# Reshaping a minibinder against a HicB antitoxin

A loop tyrosine, followed closely by a lysine, a glutamate and an aspartate, stands out in this site. It belongs to the target, a HicB family antitoxin from a type II toxin-antitoxin system of Aerococcus.

Target sequence: MKKSYPALFYFDKEFDGYFISFPDLNDGATQGESISDALYMASEYLGIVLGDALESNKKIPQPSNINDLSLVENYPYKEDINWQDDYDMEKSFISMVVTDVSEYLNLDELVDVTVSIPVWAESLAEGDGFDLSKLLTEAISNKHSNI

Starting minibinder, 72 residues: MRIIKDPRLLQRVLTKELMRELGMTLLGQYPDGDDTIAFAEKDGYRYKLRLRQISDAEIPDREPEILSIRRR

In silico complex, binder last:
């Protein structure tokens, strides 16, 4: 179950690395050391938070349109006067982050369900090598998140 | 010298320092009302922690400055 959310990446001059904020996740935050590490950490954080929300039966917020975001206007701690002095805005950026939420769910808790599907659908799944359990799980998750 | 004025930022900084003192890797955090939810890892195990902001009335016999920087 793949999900994508925009995140704000602020280069912190003192730590020589990135402060990462997700406006759609209550300004939830993580950090990374390089662009590559920050994107990886952001993906892991996104997966953990969305996985926890699903396991807690919480509503998953809709992602913002990345084109509506601004590093200056969407900074989470605007009451911290002169906050821009802490960051190198030339190295800061906004990016979409993708995660596979299923990697952060408890996969050890399986139940068996019995469903009936048309013969043509079973034949396509067998011919294409689809995992029916995985496909059904992803469909349920997508319906729940309203994406 | 920087002064932290946003209580959410203060909670973020305190959570980060707590994880460092416990030898835990902070994976990230978010606010939940007056609380901070943090995700951490140590020795291959993941933890979810909740740090709750409490009022002076919930603290028996303590000086307010010890527990709150932004008291009312």
């Amino acid at each position: 179950m793949k999900k994508s959310y925009p995140a704000l990446f602020y280069f912190d001059k003192e730590f020589d690395g990135y402060f990462i904020s997700f406006p759609d996740l209550n300004d939830g935050a993580t950090q990374g050391e390089s662009i590559s590490d920050a994107l990886y950490m952001a993906s892991e954080y996104l997966g953990i938070v969305l996985g926890d929300a699903l396991e807690s039966n919480k509503k998953i917020p809709q992602p913002s349109n990345i084109n509506d975001l601004s590093l200056v206007e969407n900074y989470p701690y605007k009451e911290d006067i002169n906050w821009q002095d802490d960051y190198d805005m030339e190295k800061s950026f906004i990016s979409m982050v993708v995660t596979d939420v299923s990697e952060y769910l408890n996969l050890d808790e399986l139940v068996d369900v019995t469903v009936s599907i048309p013969v043509w659908a079973e034949s396509l799944a067998e011919g294409d090598g689809f995992d029916l359990s995985k496909l059904l799980t992803e469909a349920i998750s997508n319906k729940h998140s309203n994406i | 010298m920087r002064i932290i004025k946003d209580p959410r930022l203060l909670q973020r900084v305190l959570t980060k320092e707590l994880m460092r003192e416990l030898g835990m890797t902070l994976l990230g955090q978010y606010p939940d009302g007056d609380d901070t939810i943090a995700f951490a890892e140590k020795d291959g195990y993941r933890y979810k922690l909740r740090l709750r902001q409490i009022s002076d009335a919930e603290i028996p016999d303590r000086e307010p400055e010890i527990l709150s920087i932004r008291r009312r």

All structures and outcomes here come from computational prediction, and none has been measured. Each trial makes replacements in the binder and is compared with the reference, the best design so far.

## Trial 1: K16T+R46K

Problem: What follows from threonine in helix 1 and lysine in strand 3?

Solution: The modelled interaction gets weaker, so the start remains the reference. Neither design can be placed reliably on the target, leaving no contacts to explain why.

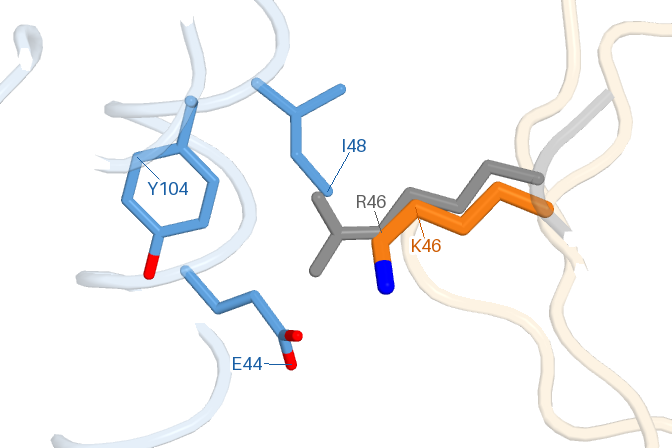
R46K near target E44, I48 and Y104, with the old side chain gray, the new one orange and target residues blue. Here and below, any dashes link polar atoms that lie close in one sampled model; the text counts only contacts that most of the models share.

## Trial 2: R2D+Q29E+F39H

Problem: How do acids in a loop and strand 1 fare alongside histidine in strand 2?

Solution: The set is computed to be unfavorable and is dropped. Added negative charge may suit this acidic target poorly, but the pose remains uncertain.

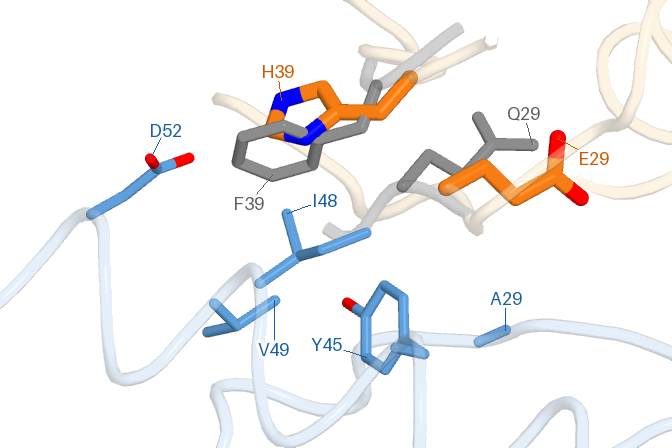
Q29E+F39H with target A29, Y45, I48, V49 and D52.

## Trial 3: L9F+F39Y+R46A

Problem: What if helix 1 gains a ring, strand 2 gains a hydroxyl and strand 3 loses a charge?

Solution: The modelled interaction weakens, and the reference stands. Without a dependable pose, the cause is unclear.

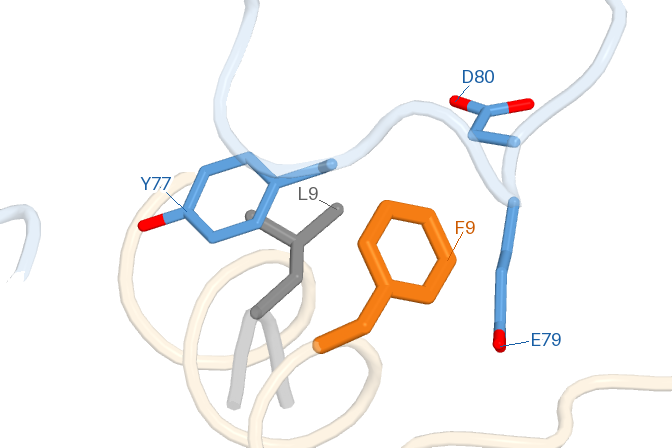
L9F with target Y77, E79 and D80.

## Trial 4: K16I+F39G

Problem: Does isoleucine in helix 1, paired with glycine in strand 2, help or hurt?

Solution: The pair is computed to be unfavorable and is discarded. Glycine often destabilizes strands, though no reliable complex supports that explanation here.

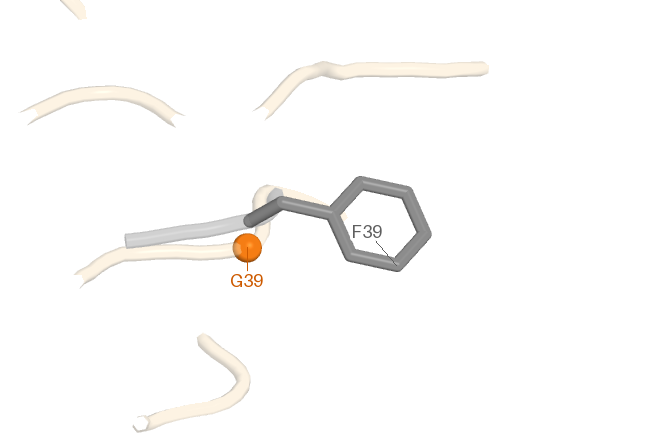
F39G, with the old binder laid onto the new pose and no target residue close enough to draw.

## Trial 5: L27W

Problem: What does a bulky tryptophan do in strand 1?

Solution: It weakens the modelled interaction and is not kept. The ring may fit less well than leucine, but the binder's placement is too uncertain to tell.

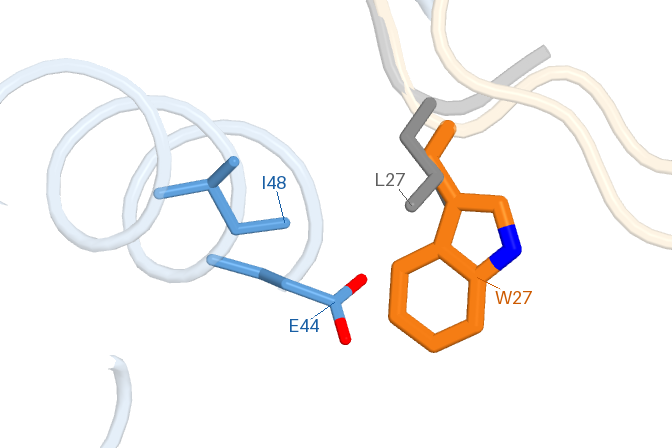
L27W with target E44 and I48.

## Trial 6: R2P+K48R

Problem: How does a loop proline combine with arginine in strand 3?

Solution: The combination is computed to be unfavorable, leaving the start as reference. Position 2 loses its charge while position 48 stays positive, and no trustworthy contacts explain the result.

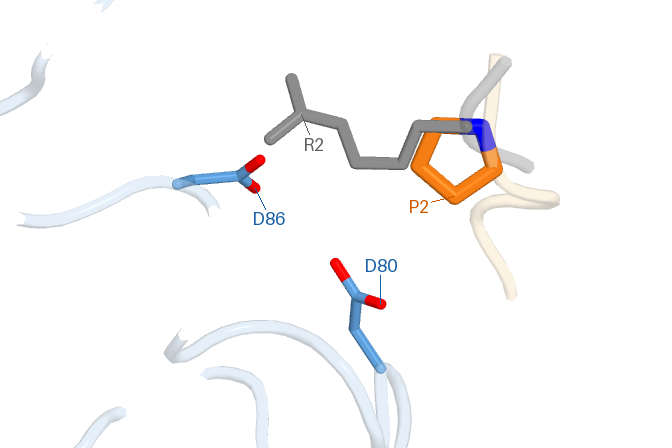
R2P with target D80 and D86.

## Trial 7: R12F+Y30R+E58P

Problem: What comes of phenylalanine in helix 1, arginine in strand 1 and proline in a loop?

Solution: The modelled interaction gets stronger, and this design becomes the reference. A well-defined pose emerges, with binder F12 resting against target F19, A29 and Q31. Binder R30 forms a salt bridge with target D52, despite lying near the target's positive K58. Binder P58 makes no lasting contact. Because the replacements arrive together, none earns sole credit.

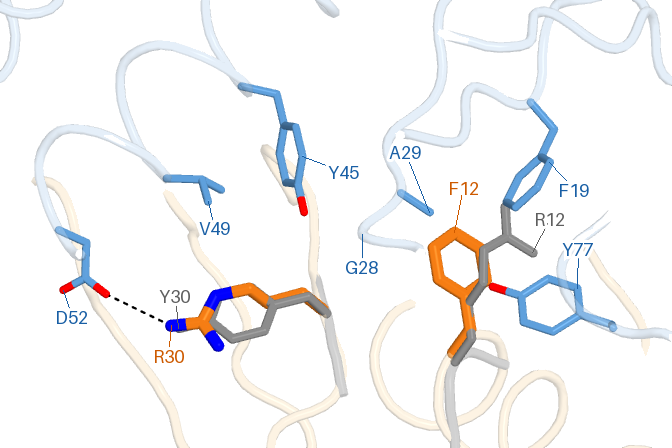
Y30R+R12F with target F19, G28, A29, Y45, V49, D52 and Y77.

## Trial 8: R2I+K48M

Problem: What happens when positive residues in a loop and strand 3 become hydrophobic?

Solution: The modelled interaction gets far weaker, so the reference stays. There, binder R2 forms a salt bridge with target D86, as binder K48 does with target D52. Neutral side chains cannot supply these pairings, which may explain why the variant loses its defined pose.

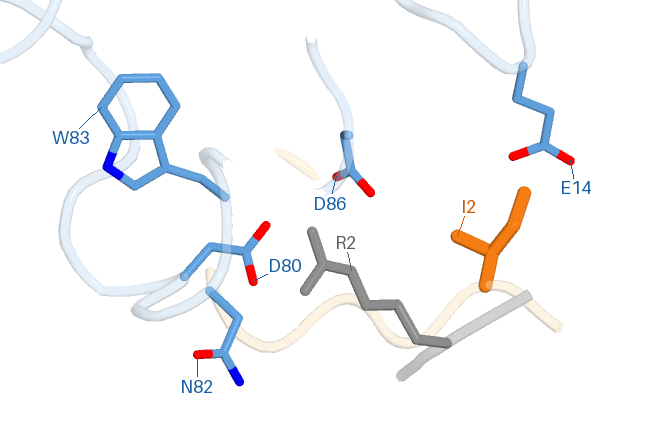
R2I laid onto the earlier pose, with target E14, D80, N82, W83 and D86.

## Trial 9: K16A

Problem: Does trimming this helix 1 lysine matter?

Solution: The replacement is computed to be about neutral and is not adopted. Binder K16 touches and hydrogen-bonds to target Q31, whereas alanine makes no steady contact. The link to Q31 therefore appears dispensable.

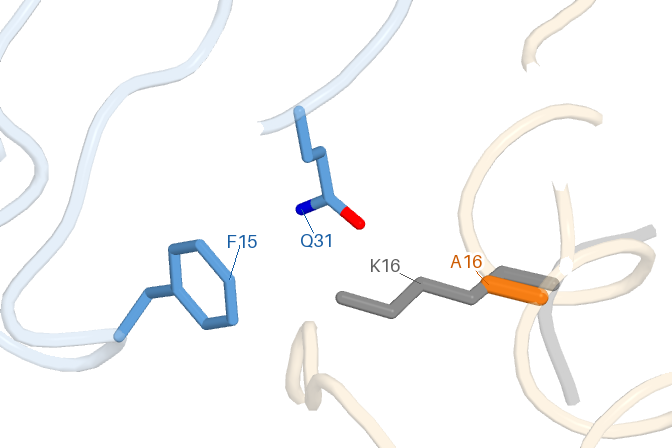
K16A with target F15 and Q31.

## Trial 10: R2L+L9P+I69N

Problem: How do a loop leucine, a helix 1 proline and a strand 4 asparagine fare?

Solution: They are computed to be unfavorable together and are dropped. In the reference, binder R2 pairs with target D86, L9 leans on target Y77, and I69 grazes target D12 and Q31. The variant has no reliable placement, perhaps because the salt bridge is removed or proline disturbs the helix.

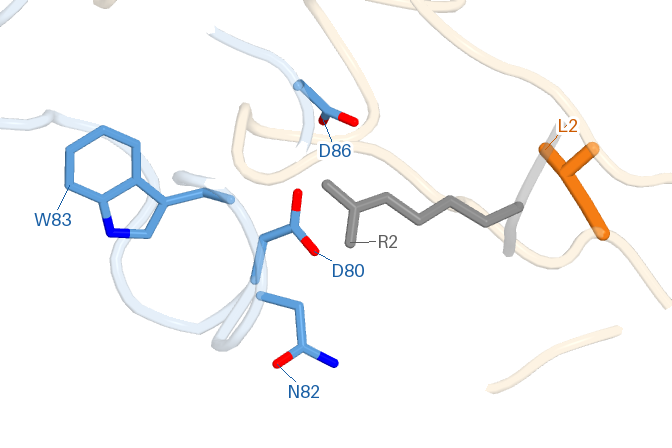
R2L laid onto the earlier pose, with target D80, N82, W83 and D86.

## Trial 11: L9K

Problem: What if a leucine in helix 1 becomes lysine?

Solution: The modelled interaction gets far stronger, giving a new reference. Binder K9 keeps leucine's contact with target Y77 and adds salt bridges to target D80 and D86. Lysine seems to suit both surfaces, offering a hydrocarbon stem to the ring and a positive tip to the acids.

Elsewhere, binder R2 gains a hydrogen bond to the backbone of target I81, D6 settles against target D80, and R70 pairs with target E55. Binder P31 stops packing against target N26.

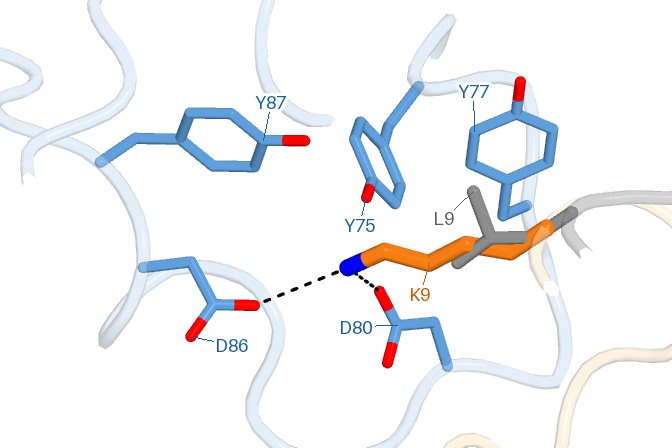
L9K with target Y75, Y77, D80, D86 and Y87.

## Trial 12: R30Y+F39Y

Problem: What is the effect of tyrosines in strands 1 and 2?

Solution: The pair is computed to be unfavorable, and the reference holds. The local contacts do not explain this. Binder R30, which now sits near target K58 without its earlier salt bridge, gives way to a ring touching target V49. Binder Y39 retains phenylalanine's contacts with target I48, V49 and D52, reaches Y45 and hydrogen-bonds to D52.

The cost may lie elsewhere. Binder R70 loses its bridge to target E55, R2 stops resting on target D86, and E41 approaches the like-charged target E44, although binder R46 gains a bridge to that glutamate.

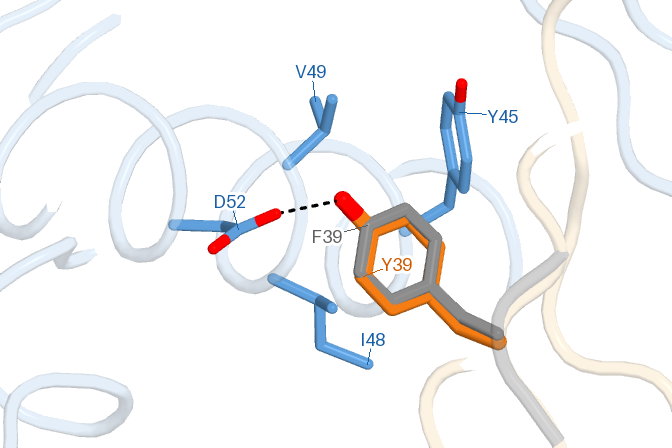
F39Y with target Y45, I48, V49 and D52.

## Trial 13: D6N

Problem: What does neutralizing the loop aspartate before helix 1 do?

Solution: The modelled interaction weakens, so aspartate stays. Despite the nearby charge of target E79, binder D6 nestles against target Y77, E79 and D80 and hydrogen-bonds to the backbone of K78 and E79. Asparagine retains only the D80 contact, suggesting that this backbone prefers a carboxylate. Binder R2 also loses contacts with target D80, I81 and D86, while K9 gains a bridge to target D12.

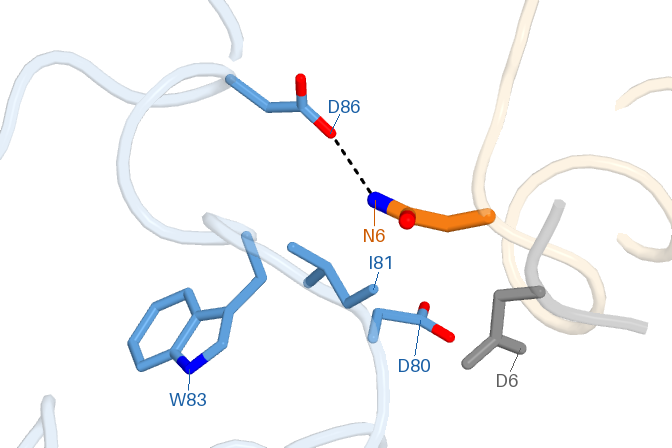
D6N, with the old binder laid onto the new pose, beside target D80, I81, W83 and D86.

## Trial 14: R8K+R30Y

Problem: How does lysine in helix 1 combine with tyrosine in strand 1?

Solution: This pairing is computed to be unfavorable and is set aside. Binder K8 keeps arginine's contact with target Y77, adding a salt bridge to target D27 and a hydrogen bond to the backbone of P76. Binder position 30 trades proximity to target K58 for contact with V49. As in trial 12, binder R70 loses target E55 and binder E41 nears target E44, which may outweigh those gains.

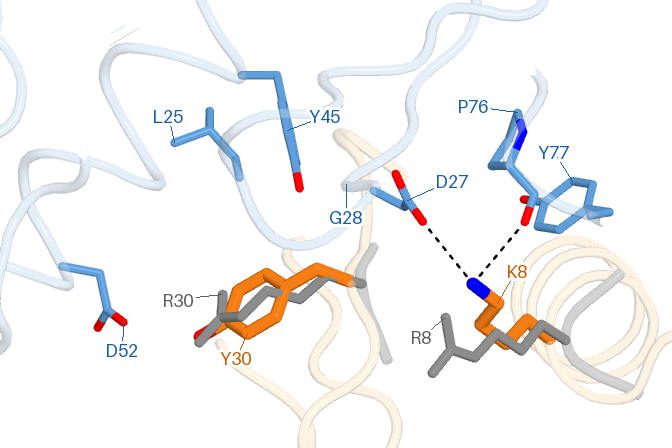
R8K+R30Y with target L25, D27, G28, Y45, D52, P76 and Y77.

## Trial 15: D6N+Q29Y

Problem: What if the loop asparagine comes with a tyrosine in strand 1?

Solution: The modelled interaction becomes much weaker, and the reference is retained. The pose turns uncertain. Beyond the backbone bonds made by binder D6, the reference has Q29 bonding through its own backbone to target Y45 and the backbone of target A29. Tyrosine might disturb that strand pairing, but it is never tested alone.

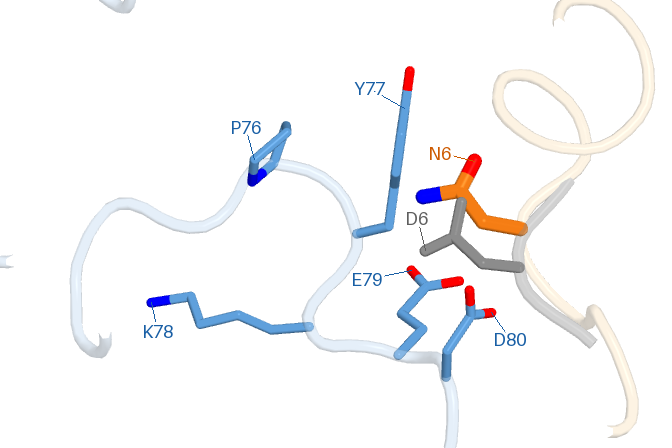
D6N with target P76, Y77, K78, E79 and D80.

## Trial 16: F12A+K16M+R30Y

Problem: What results from alanine and methionine in helix 1, plus tyrosine in strand 1?

Solution: The trio is computed to be unfavorable and is not carried forward. Binder position 12 gives up target F19, A29 and Q31 and merely brushes Y77. Binder M16 only grazes target Q31, without lysine's hydrogen bond. Binder Y30 meets target V49 and P31 regains target N26, but once more binder R70 loses target E55 and E41 approaches target E44, a possible shared cost.

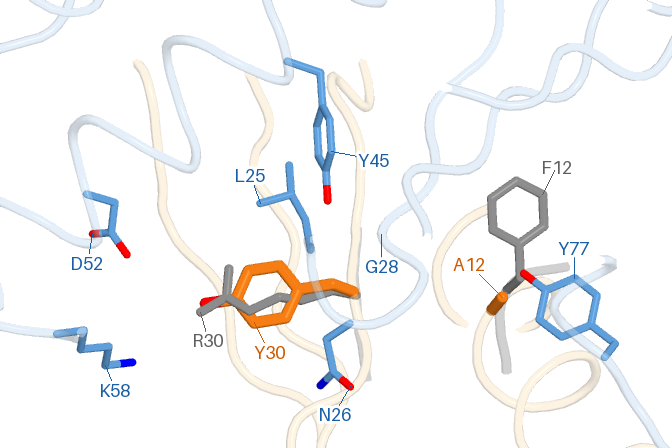
F12A+R30Y with target L25, N26, G28, Y45, D52, K58 and Y77.

## Trial 17: F12A+P64L

Problem: How does alanine in helix 1 fare with leucine in strand 4?

Solution: The pair is computed to be favorable and joins the reference. Contacts do not explain the gain: binder A12 trades phenylalanine's packing for a glancing touch on target Y77, K16 stops packing against target Q31, and position 64 has no steady target contact before or after. Removing proline may benefit the strand, though neither replacement is isolated.

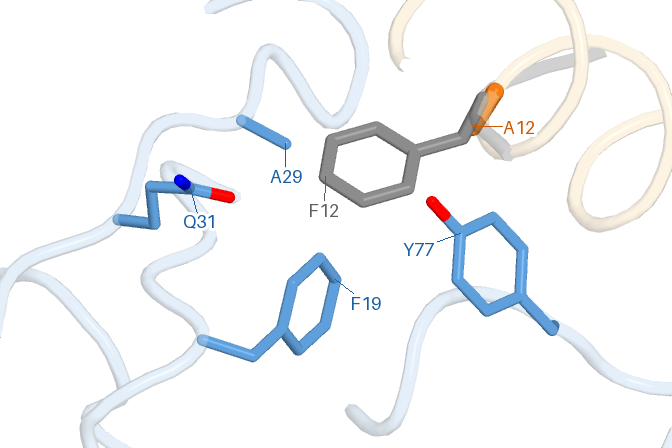
F12A with target F19, A29, Q31 and Y77.

## What this target wants from a binder

The best design comes from trial 17. Relative to the start it carries L9K+R12A+Y30R+E58P+P64L, and its modelled interaction is far stronger, with a confidently predicted interface.

Final sequence: MRIIKDPRKLQAVLTKELMRELGMTLLGQRPDGDDTIAFAEKDGYRYKLRLRQISDAPIPDRELEILSIRRR

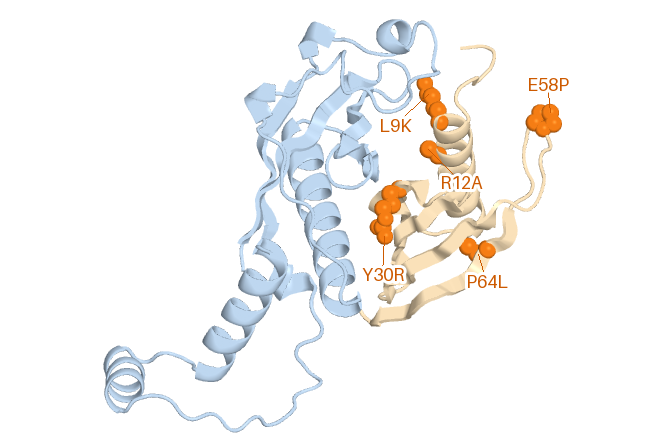
The final complex, with the target pale blue, the binder pale orange and side chains that differ from the start as orange spheres.

The predictions most clearly favor lysine at binder position 9, spanning target Y77, D80 and D86, and aspartate at position 6, bonding to the backbone of target K78 and E79. Binder R8 adds contact with the same tyrosine.

In strand 1, binder L27, Q29 and P31 use their backbones to hydrogen-bond to target T30, A29 and N26, respectively. Against the target's helix, the predictions favor keeping aromatic F39 on target I48 and V49, the long R46 side chain on I48, and positive K48 and R70 opposite target D52 and E55. Arginines at binder positions 2 and 30 also look worth retaining. These preferences rest on contacts or combined replacements, so they are less certain.

Binder position 12 needs no large ring, and position 16 tolerates alanine. The predictions argue against neutralizing D6 and, more tentatively, against removing the charges at positions 2 and 48, putting proline in helix 1, or placing aromatic side chains at positions 27, 29 and 30.